User: What surface of the bacterial DUF1036 domain-containing protein does this minibinder cover?

Target: MKASDGRTHRRATRFLLAFALLAILSAPARADFRVCNKTHALINIAVGTDAGEAFKTEGWWVATPGSCATPIRGPLKSRFVYLYATDIDGVDLVTGTATMCIDRGKFTAFGADNCWRRGLQAVTFAEIDTLDSSDWTTFLTDPRK

Starting binder: MKEYLPKLKKKLEKFYNEHPDEIFIINFNQDEAKKFKEVLKSRGFDISDLSDDEIADLYADIEFVLKLKKIISYKDLSKEEILEILKI

Predicted starting complex, target first:
Amino acid sequence: MKASDGRTHRRATRFLLAFALLAILSAPARADFRVCNKTHALINIAVGTDAGEAFKTEGWWVATPGSCATPIRGPLKSRFVYLYATDIDGVDLVTGTATMCIDRGKFTAFGADNCWRRGLQAVTFAEIDTLDSSDWTTFLTDPRK
Amino acid sequence: MKEYLPKLKKKLEKFYNEHPDEIFIINFNQDEAKKFKEVLKSRGFDISDLSDDEIADLYADIEFVLKLKKIISYKDLSKEEILEILKI
């Protein structure tokens, strides 16, 4: 019946308008911790985060020159993120004071204590103060191109 | 603003070759991006032709020069001082 179609049509139109308005009002959340390589060489990246009961370190991400890696996805939940990075020759690209654990291959480690006893290596991570921001980008520069 | 980017990149390449031991960490977020864009616009720069990635890259390049010159912040710089950085 045409009267029923008109009523159904108006309800469908209101649903489409609601979806369009909701889409217009929905802004993407600011998120992620990115590390961008402004050097001329590959870089290796490990990150440390507060996982509640212990710090968690993870590796490795690789960023080619001019590209970024995203070691932490989603809105940042901690003010401090810890960063360790090397070039292809193993030269540290960050200066840090926070000793945490890494491994040679892909790894996830919990706790910053007793790295050697656990078969891990202790290195110094840089503490990055994200100022309670939900997104962060760190550029690593190397004047030697 | 886009007309300055190739000149800035060329000058930075030369400067990097002359200072090979200068490695910096430069930090950025979207709140700083908004402040940076507002400063550039308030100084009279037309940034409407720059993408978000180009803005981020420009920020990192300017901050690199500021760190080398031991200038604390872009926020107090005049248009002329920013132009001097861009044309180095």

Reply: It covers the edge of the target strand from Trp136 to Thr141, plus nearby loops. Binder residues 24 to 28 pair with that strand, while binder Asp57 and Asp61 form salt bridges with target Lys38. All structures and outcomes here are computed predictions, not measurements.

User: What does F28Y+F64E do?

Reply: Phe28, on the binder's strand, pairs with target Thr137 and touches Phe139; Phe64, in its third helix, touches target Thr141. The variant outperforms the start in silico and becomes the running best. Tyr28 adds packing on target Thr137, and Glu64 still meets Thr141. Either edit could be responsible.

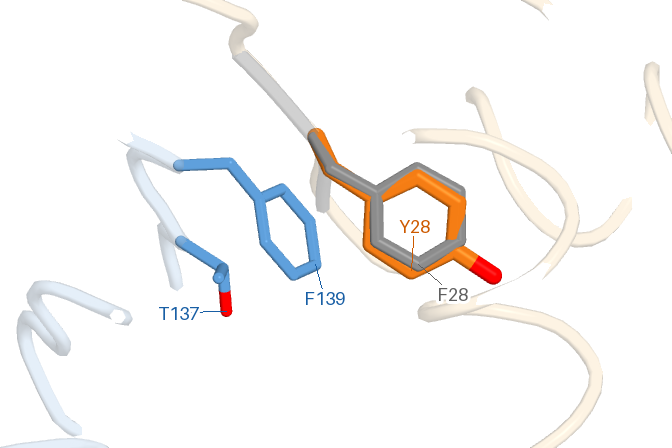
F28Y beside target Thr137 and Phe139, with the old side chain gray, the new one orange and target residues blue. The close-ups each come from a single predicted structure, whose polar contacts are dashed; some don't hold up in repeat predictions, and the text doesn't count them.

User: And Y16N+I23Y?

Reply: Tyr16, in the binder's first helix, lies against target His40 and Asp142 through Lys145; loop residue Ile23 touches target Leu93 and Asp142. The variant ranks far lower and cannot be placed reliably on the target. Losing one ring or accommodating another may be the cause.

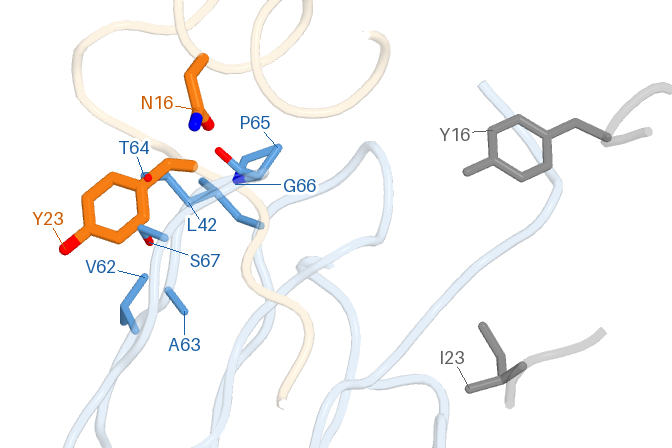
Y16N+I23Y overlaid on the earlier pose, with target Leu42 and Val62 through Ser67.

User: What about K69T?

Reply: Lys69, in the binder's third helix, has no steady target contact. The modelled interface improves, so the edit is kept. Thr69 also stays clear, while binder Ile23 gains packing on target Leu140, and binder Ala56 on target Phe139. Any benefit is presumably indirect.

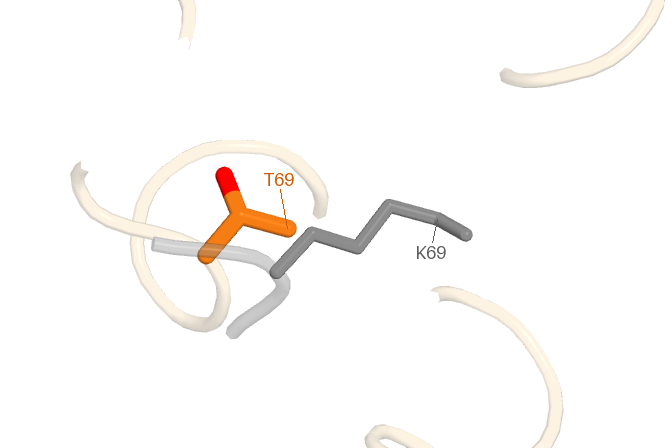
K69T, with the old binder overlaid on the new pose.

User: How does Y16Q fare?

Reply: Binder Tyr16 hydrogen-bonds to the backbone of target Pro143 and rests against Pro143 and Arg144. The variant is far inferior by the score. Gln16 bonds to the Arg144 backbone but leaves Pro143, and binder Ile26 and Asn29 lose contacts. An aromatic ring probably suits the proline better than a flexible amide does.

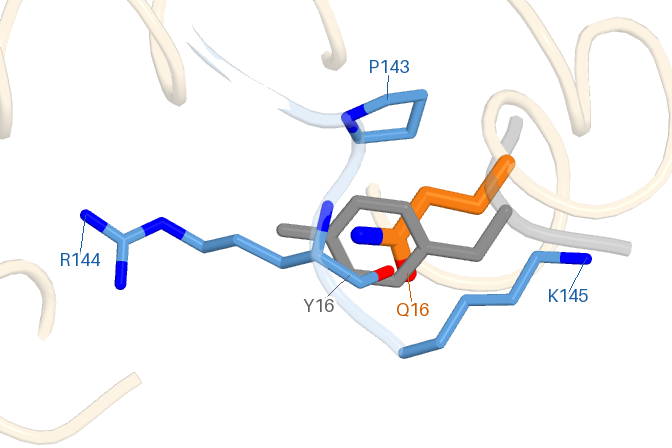
Y16Q beside target Pro143, Arg144 and Lys145.

User: What happens with P20W?

Reply: Pro20, in a binder loop, makes a backbone hydrogen bond to target Arg144. The modelled interface deteriorates sharply. Trp20 only grazes target Pro143, and binder Ile26 and Asn29 again lose contacts. Proline's rigidity may shape the approach to the binder's strand.

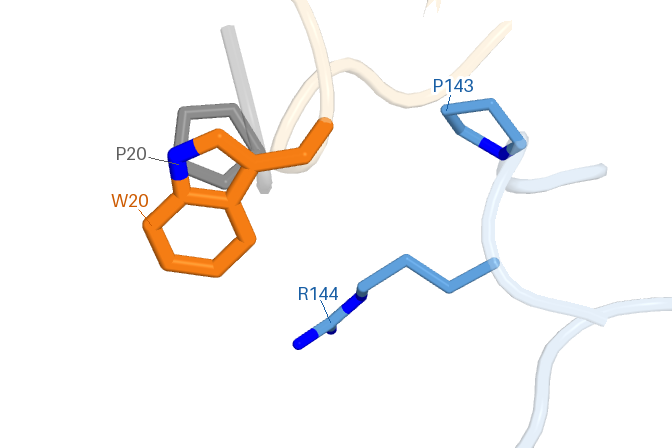
P20W beside target Pro143 and Arg144.

User: And E64I?

Reply: Binder Glu64 hydrogen-bonds to target Thr141 and touches Pro143. This variant ranks lower than the running best. Ile64 lies against target Lys38 and Thr141, but its hydrocarbon side chain cannot hydrogen-bond, which may explain the drop.

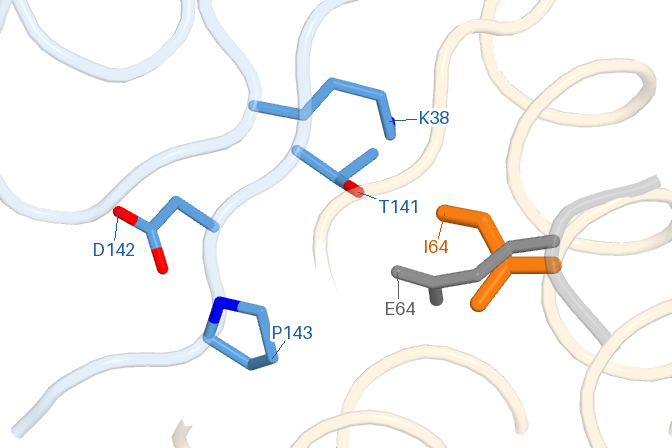
E64I beside target Lys38, Thr141, Asp142 and Pro143.

User: What about Y16E+N27V?

Reply: Binder Tyr16 contacts target Pro143 and Arg144, while Asn27, on the binder's strand, hydrogen-bonds to target Trp136 and Thr138. The pair underperforms greatly in silico, with no dependable binding arrangement. Both the ring and the amide may matter, though their effects cannot be separated here.

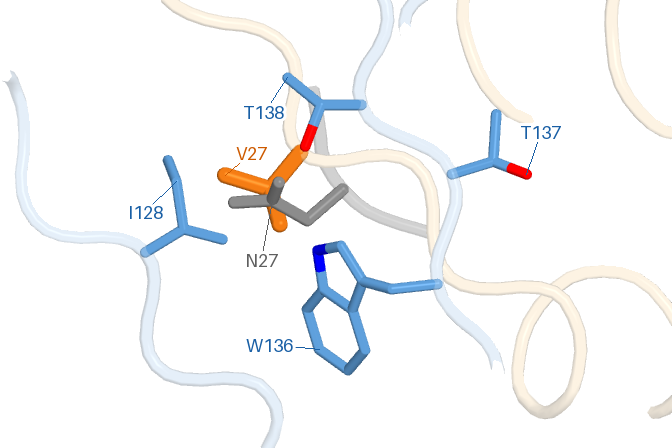
N27V overlaid on the earlier pose, with target Ile128, Trp136, Thr137 and Thr138.

User: What does L68V do?

Reply: Leu68, in the binder's third helix, makes no lasting target contact. The variant is superior by the score and becomes the running best. Val68 makes none either, and binder Pro20 loses its bond to target Arg144, so the contacts do not explain the gain.

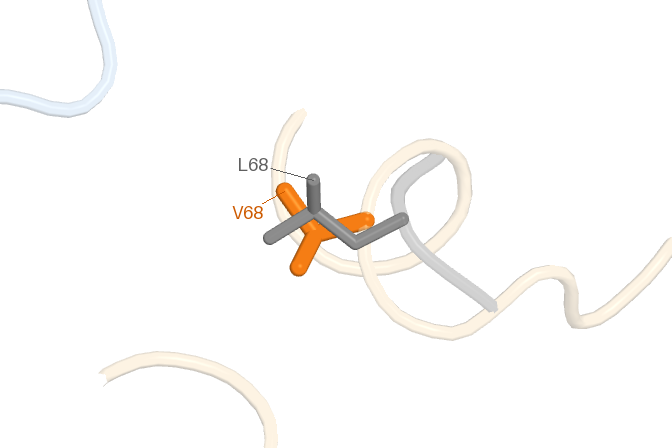
L68V, with the old binder overlaid on the new pose.

User: And L12W+Y28A?

Reply: Leu12, in the binder's first helix, has no steady target partner; Tyr28 covers target Thr137 and Phe139. The variant ranks far lower. Ala28 keeps the backbone pairing but loses the packing, and Trp12 finds no partner. The missing ring is a plausible cause, although tryptophan could also strain the binder's fold.

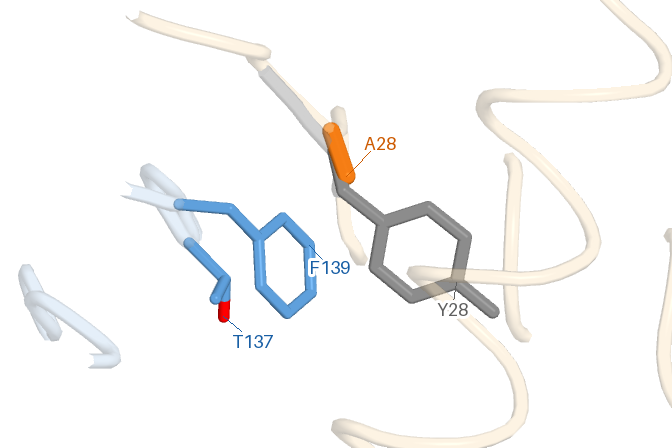
Y28A beside target Thr137 and Phe139.

User: How does I26S fare?

Reply: Binder Ile26 pairs with the backbone of target Phe139 and sits against Phe139 and Thr141. The modelled interface deteriorates. Ser26 retains only the pairing, suggesting that a small polar side chain leaves this patch poorly covered.

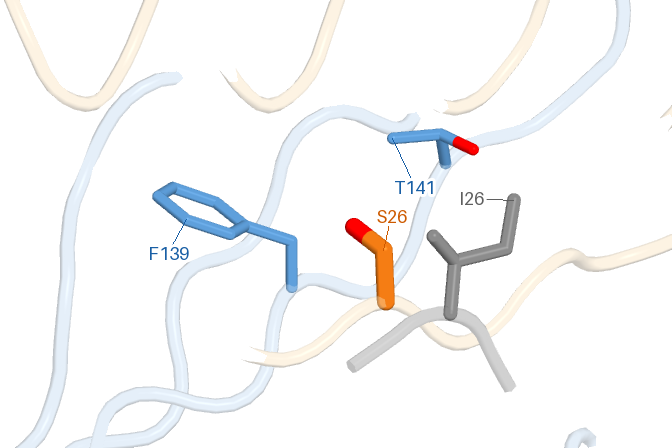
I26S beside target Phe139 and Thr141.

User: What about A60W?

Reply: Ala60, in the binder's third helix, touches target Lys38 and Phe139. The variant ranks about level and is not kept. Trp60 adds packing and a hydrogen bond with target Thr141, but binder Asp61 loses its salt bridge to Lys38. Gains and losses may cancel.

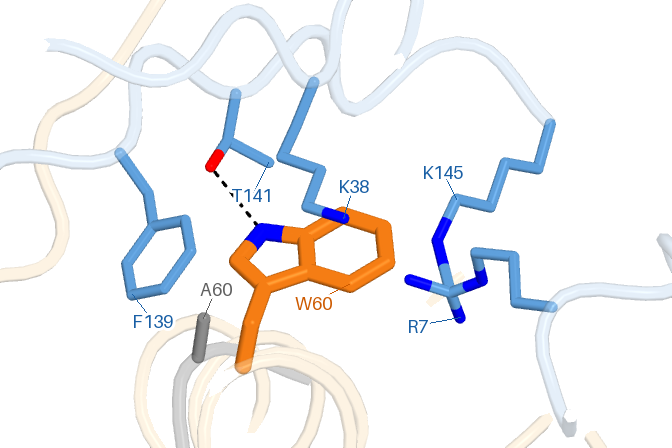
A60W with target Arg7, Lys38, Phe139, Thr141 and Lys145.

User: And Q30N?

Reply: Gln30, in the binder's second helix, touches target Arg30 and Asp135, bonding to the latter through its backbone. Performance in silico is essentially unchanged, so the running best stays. Asn30 adds hydrogen bonds to both, perhaps too exposed to water to bring a net benefit.

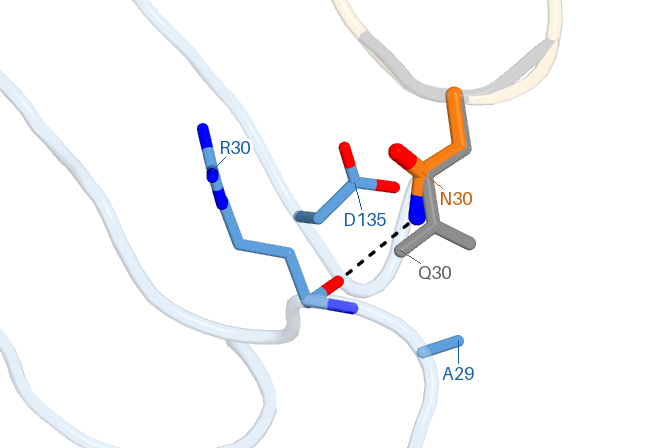
Q30N beside target Ala29, Arg30 and Asp135.

User: What happens with A60V?

Reply: Binder Ala60 again starts against target Lys38 and Phe139. The result is comparable by the score, and alanine stays. Val60 keeps both partners, so this position seems to tolerate extra bulk without profiting from it.

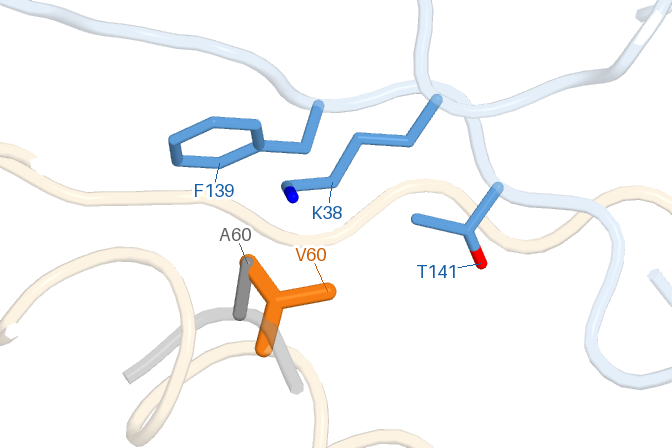
A60V beside target Lys38, Phe139 and Thr141.

User: What does I26V+E64Y do?

Reply: Binder Ile26 rests on target Phe139 and Thr141, while Glu64 now only brushes target Thr141 through Pro143. The variant underperforms in silico. The shorter Val26 loses Thr141, and Tyr64 settles against Pro143. Reduced strand packing would fit the I26S result, but either edit could contribute.

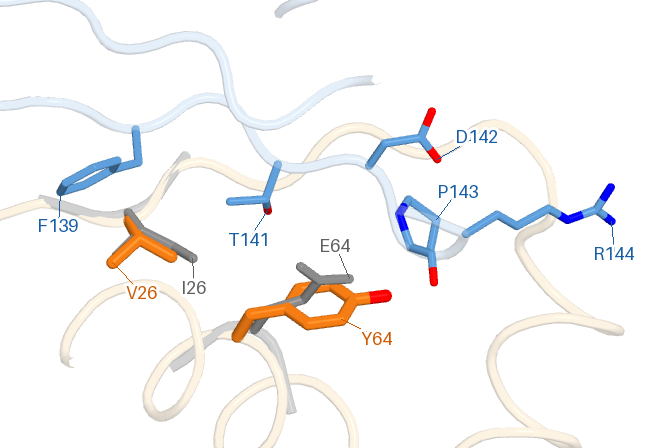
I26V+E64Y beside target Phe139 and Thr141 through Arg144.

User: And E54P?

Reply: Binder Glu54, in the third helix, has no consistent target contact. The variant ranks far lower, and its placement is uncertain. Proline lacks the backbone amide hydrogen used in helices, so it may distort the segment facing target Lys38.

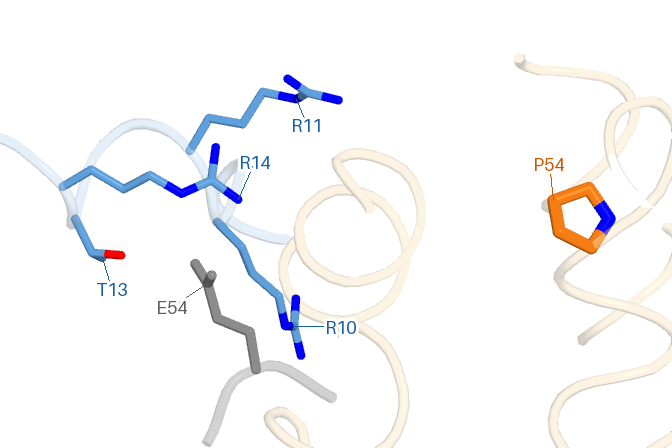
E54P overlaid on the earlier pose, with target Arg10, Arg11, Thr13 and Arg14.

User: How does N29V fare?

Reply: Asn29, in the loop after the binder's strand, hydrogen-bonds to target Ser133 and touches Asp135 and Trp136. By the score, the variant is far inferior, and no reliable docking emerges. Valine's side chain cannot make that bond, and its branching may disfavor the turn.

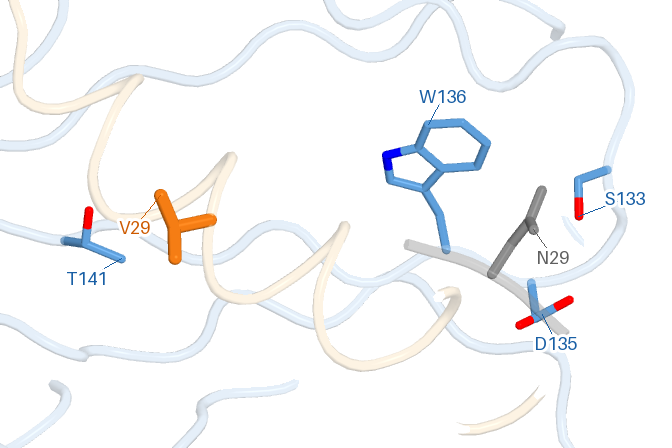
N29V overlaid on the earlier pose, with target Ser133, Asp135, Trp136 and Thr141.

User: What about F24Y+E64Y?

Reply: Binder Phe24 pairs with the backbone of target Thr141, and Glu64 skims target Thr141 through Pro143. The modelled interface deteriorates greatly. Tyr24 keeps the pairing and Tyr64 meets Pro143, but binder Asp53 loses its salt bridge to target Arg34. Binder Lys9 and Asp21 also approach like charges, target Lys38 and Asp142 respectively. These shifts may account for the drop, though neither edit is tested alone.

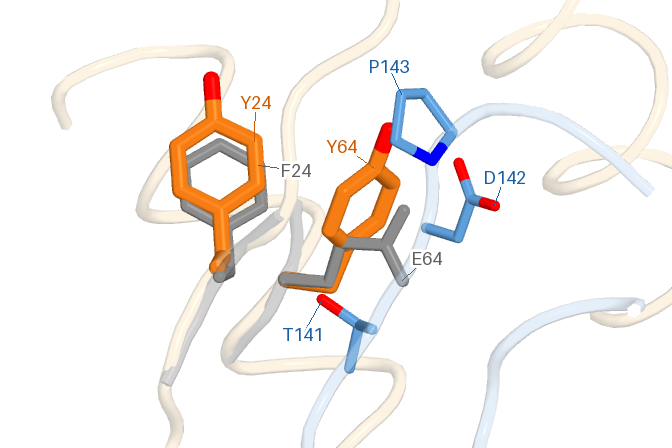
F24Y+E64Y beside target Thr141, Asp142 and Pro143.

User: Which design is best overall?

Reply: The one carrying F28Y+F64E+L68V+K69T, which ranks far higher than the start and has a confidently predicted interface.

Final binder: MKEYLPKLKKKLEKFYNEHPDEIFIINYNQDEAKKFKEVLKSRGFDISDLSDDEIADLYADIEEVLKVTKIISYKDLSKEEILEILKI

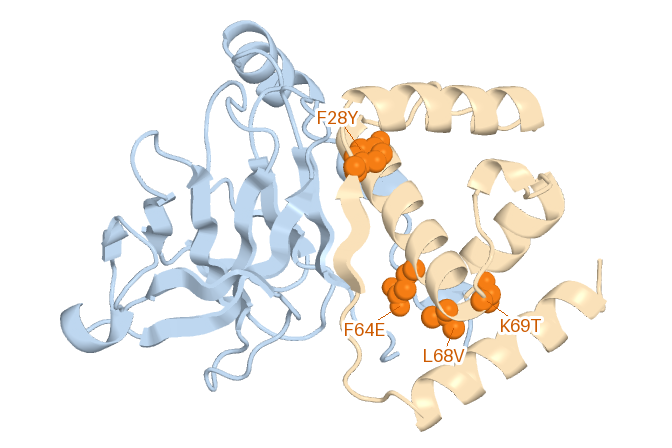
The final complex, with the target pale blue, the binder pale orange and side chains changed from the start as orange spheres.

User: What does this target want from a binder?

Reply: The predictions favor a binder strand whose positions 24, 26 and 28 pair with target Thr141, Phe139 and Thr137. Backbone pairing alone seems insufficient: position 26 prefers hydrophobic isoleucine, and 28 probably a ring. Beside the strand, they favor binder Tyr16 against target Pro143, proline at 20, and Asn29 bonding to target Ser133. Binder Asn27 probably helps through its bonds to target Trp136 and Thr138.

On the binder's third helix, the favored design has aspartates facing target Arg34 and Lys38, and glutamate rather than isoleucine at 64. Val68 and Thr69 help without steady target contact, while extra bulk at 60 brings no predicted gain. The predictions argue against removing the ring at 16, shrinking the strand's packing side chains, replacing Asn29 with valine or putting proline at 54.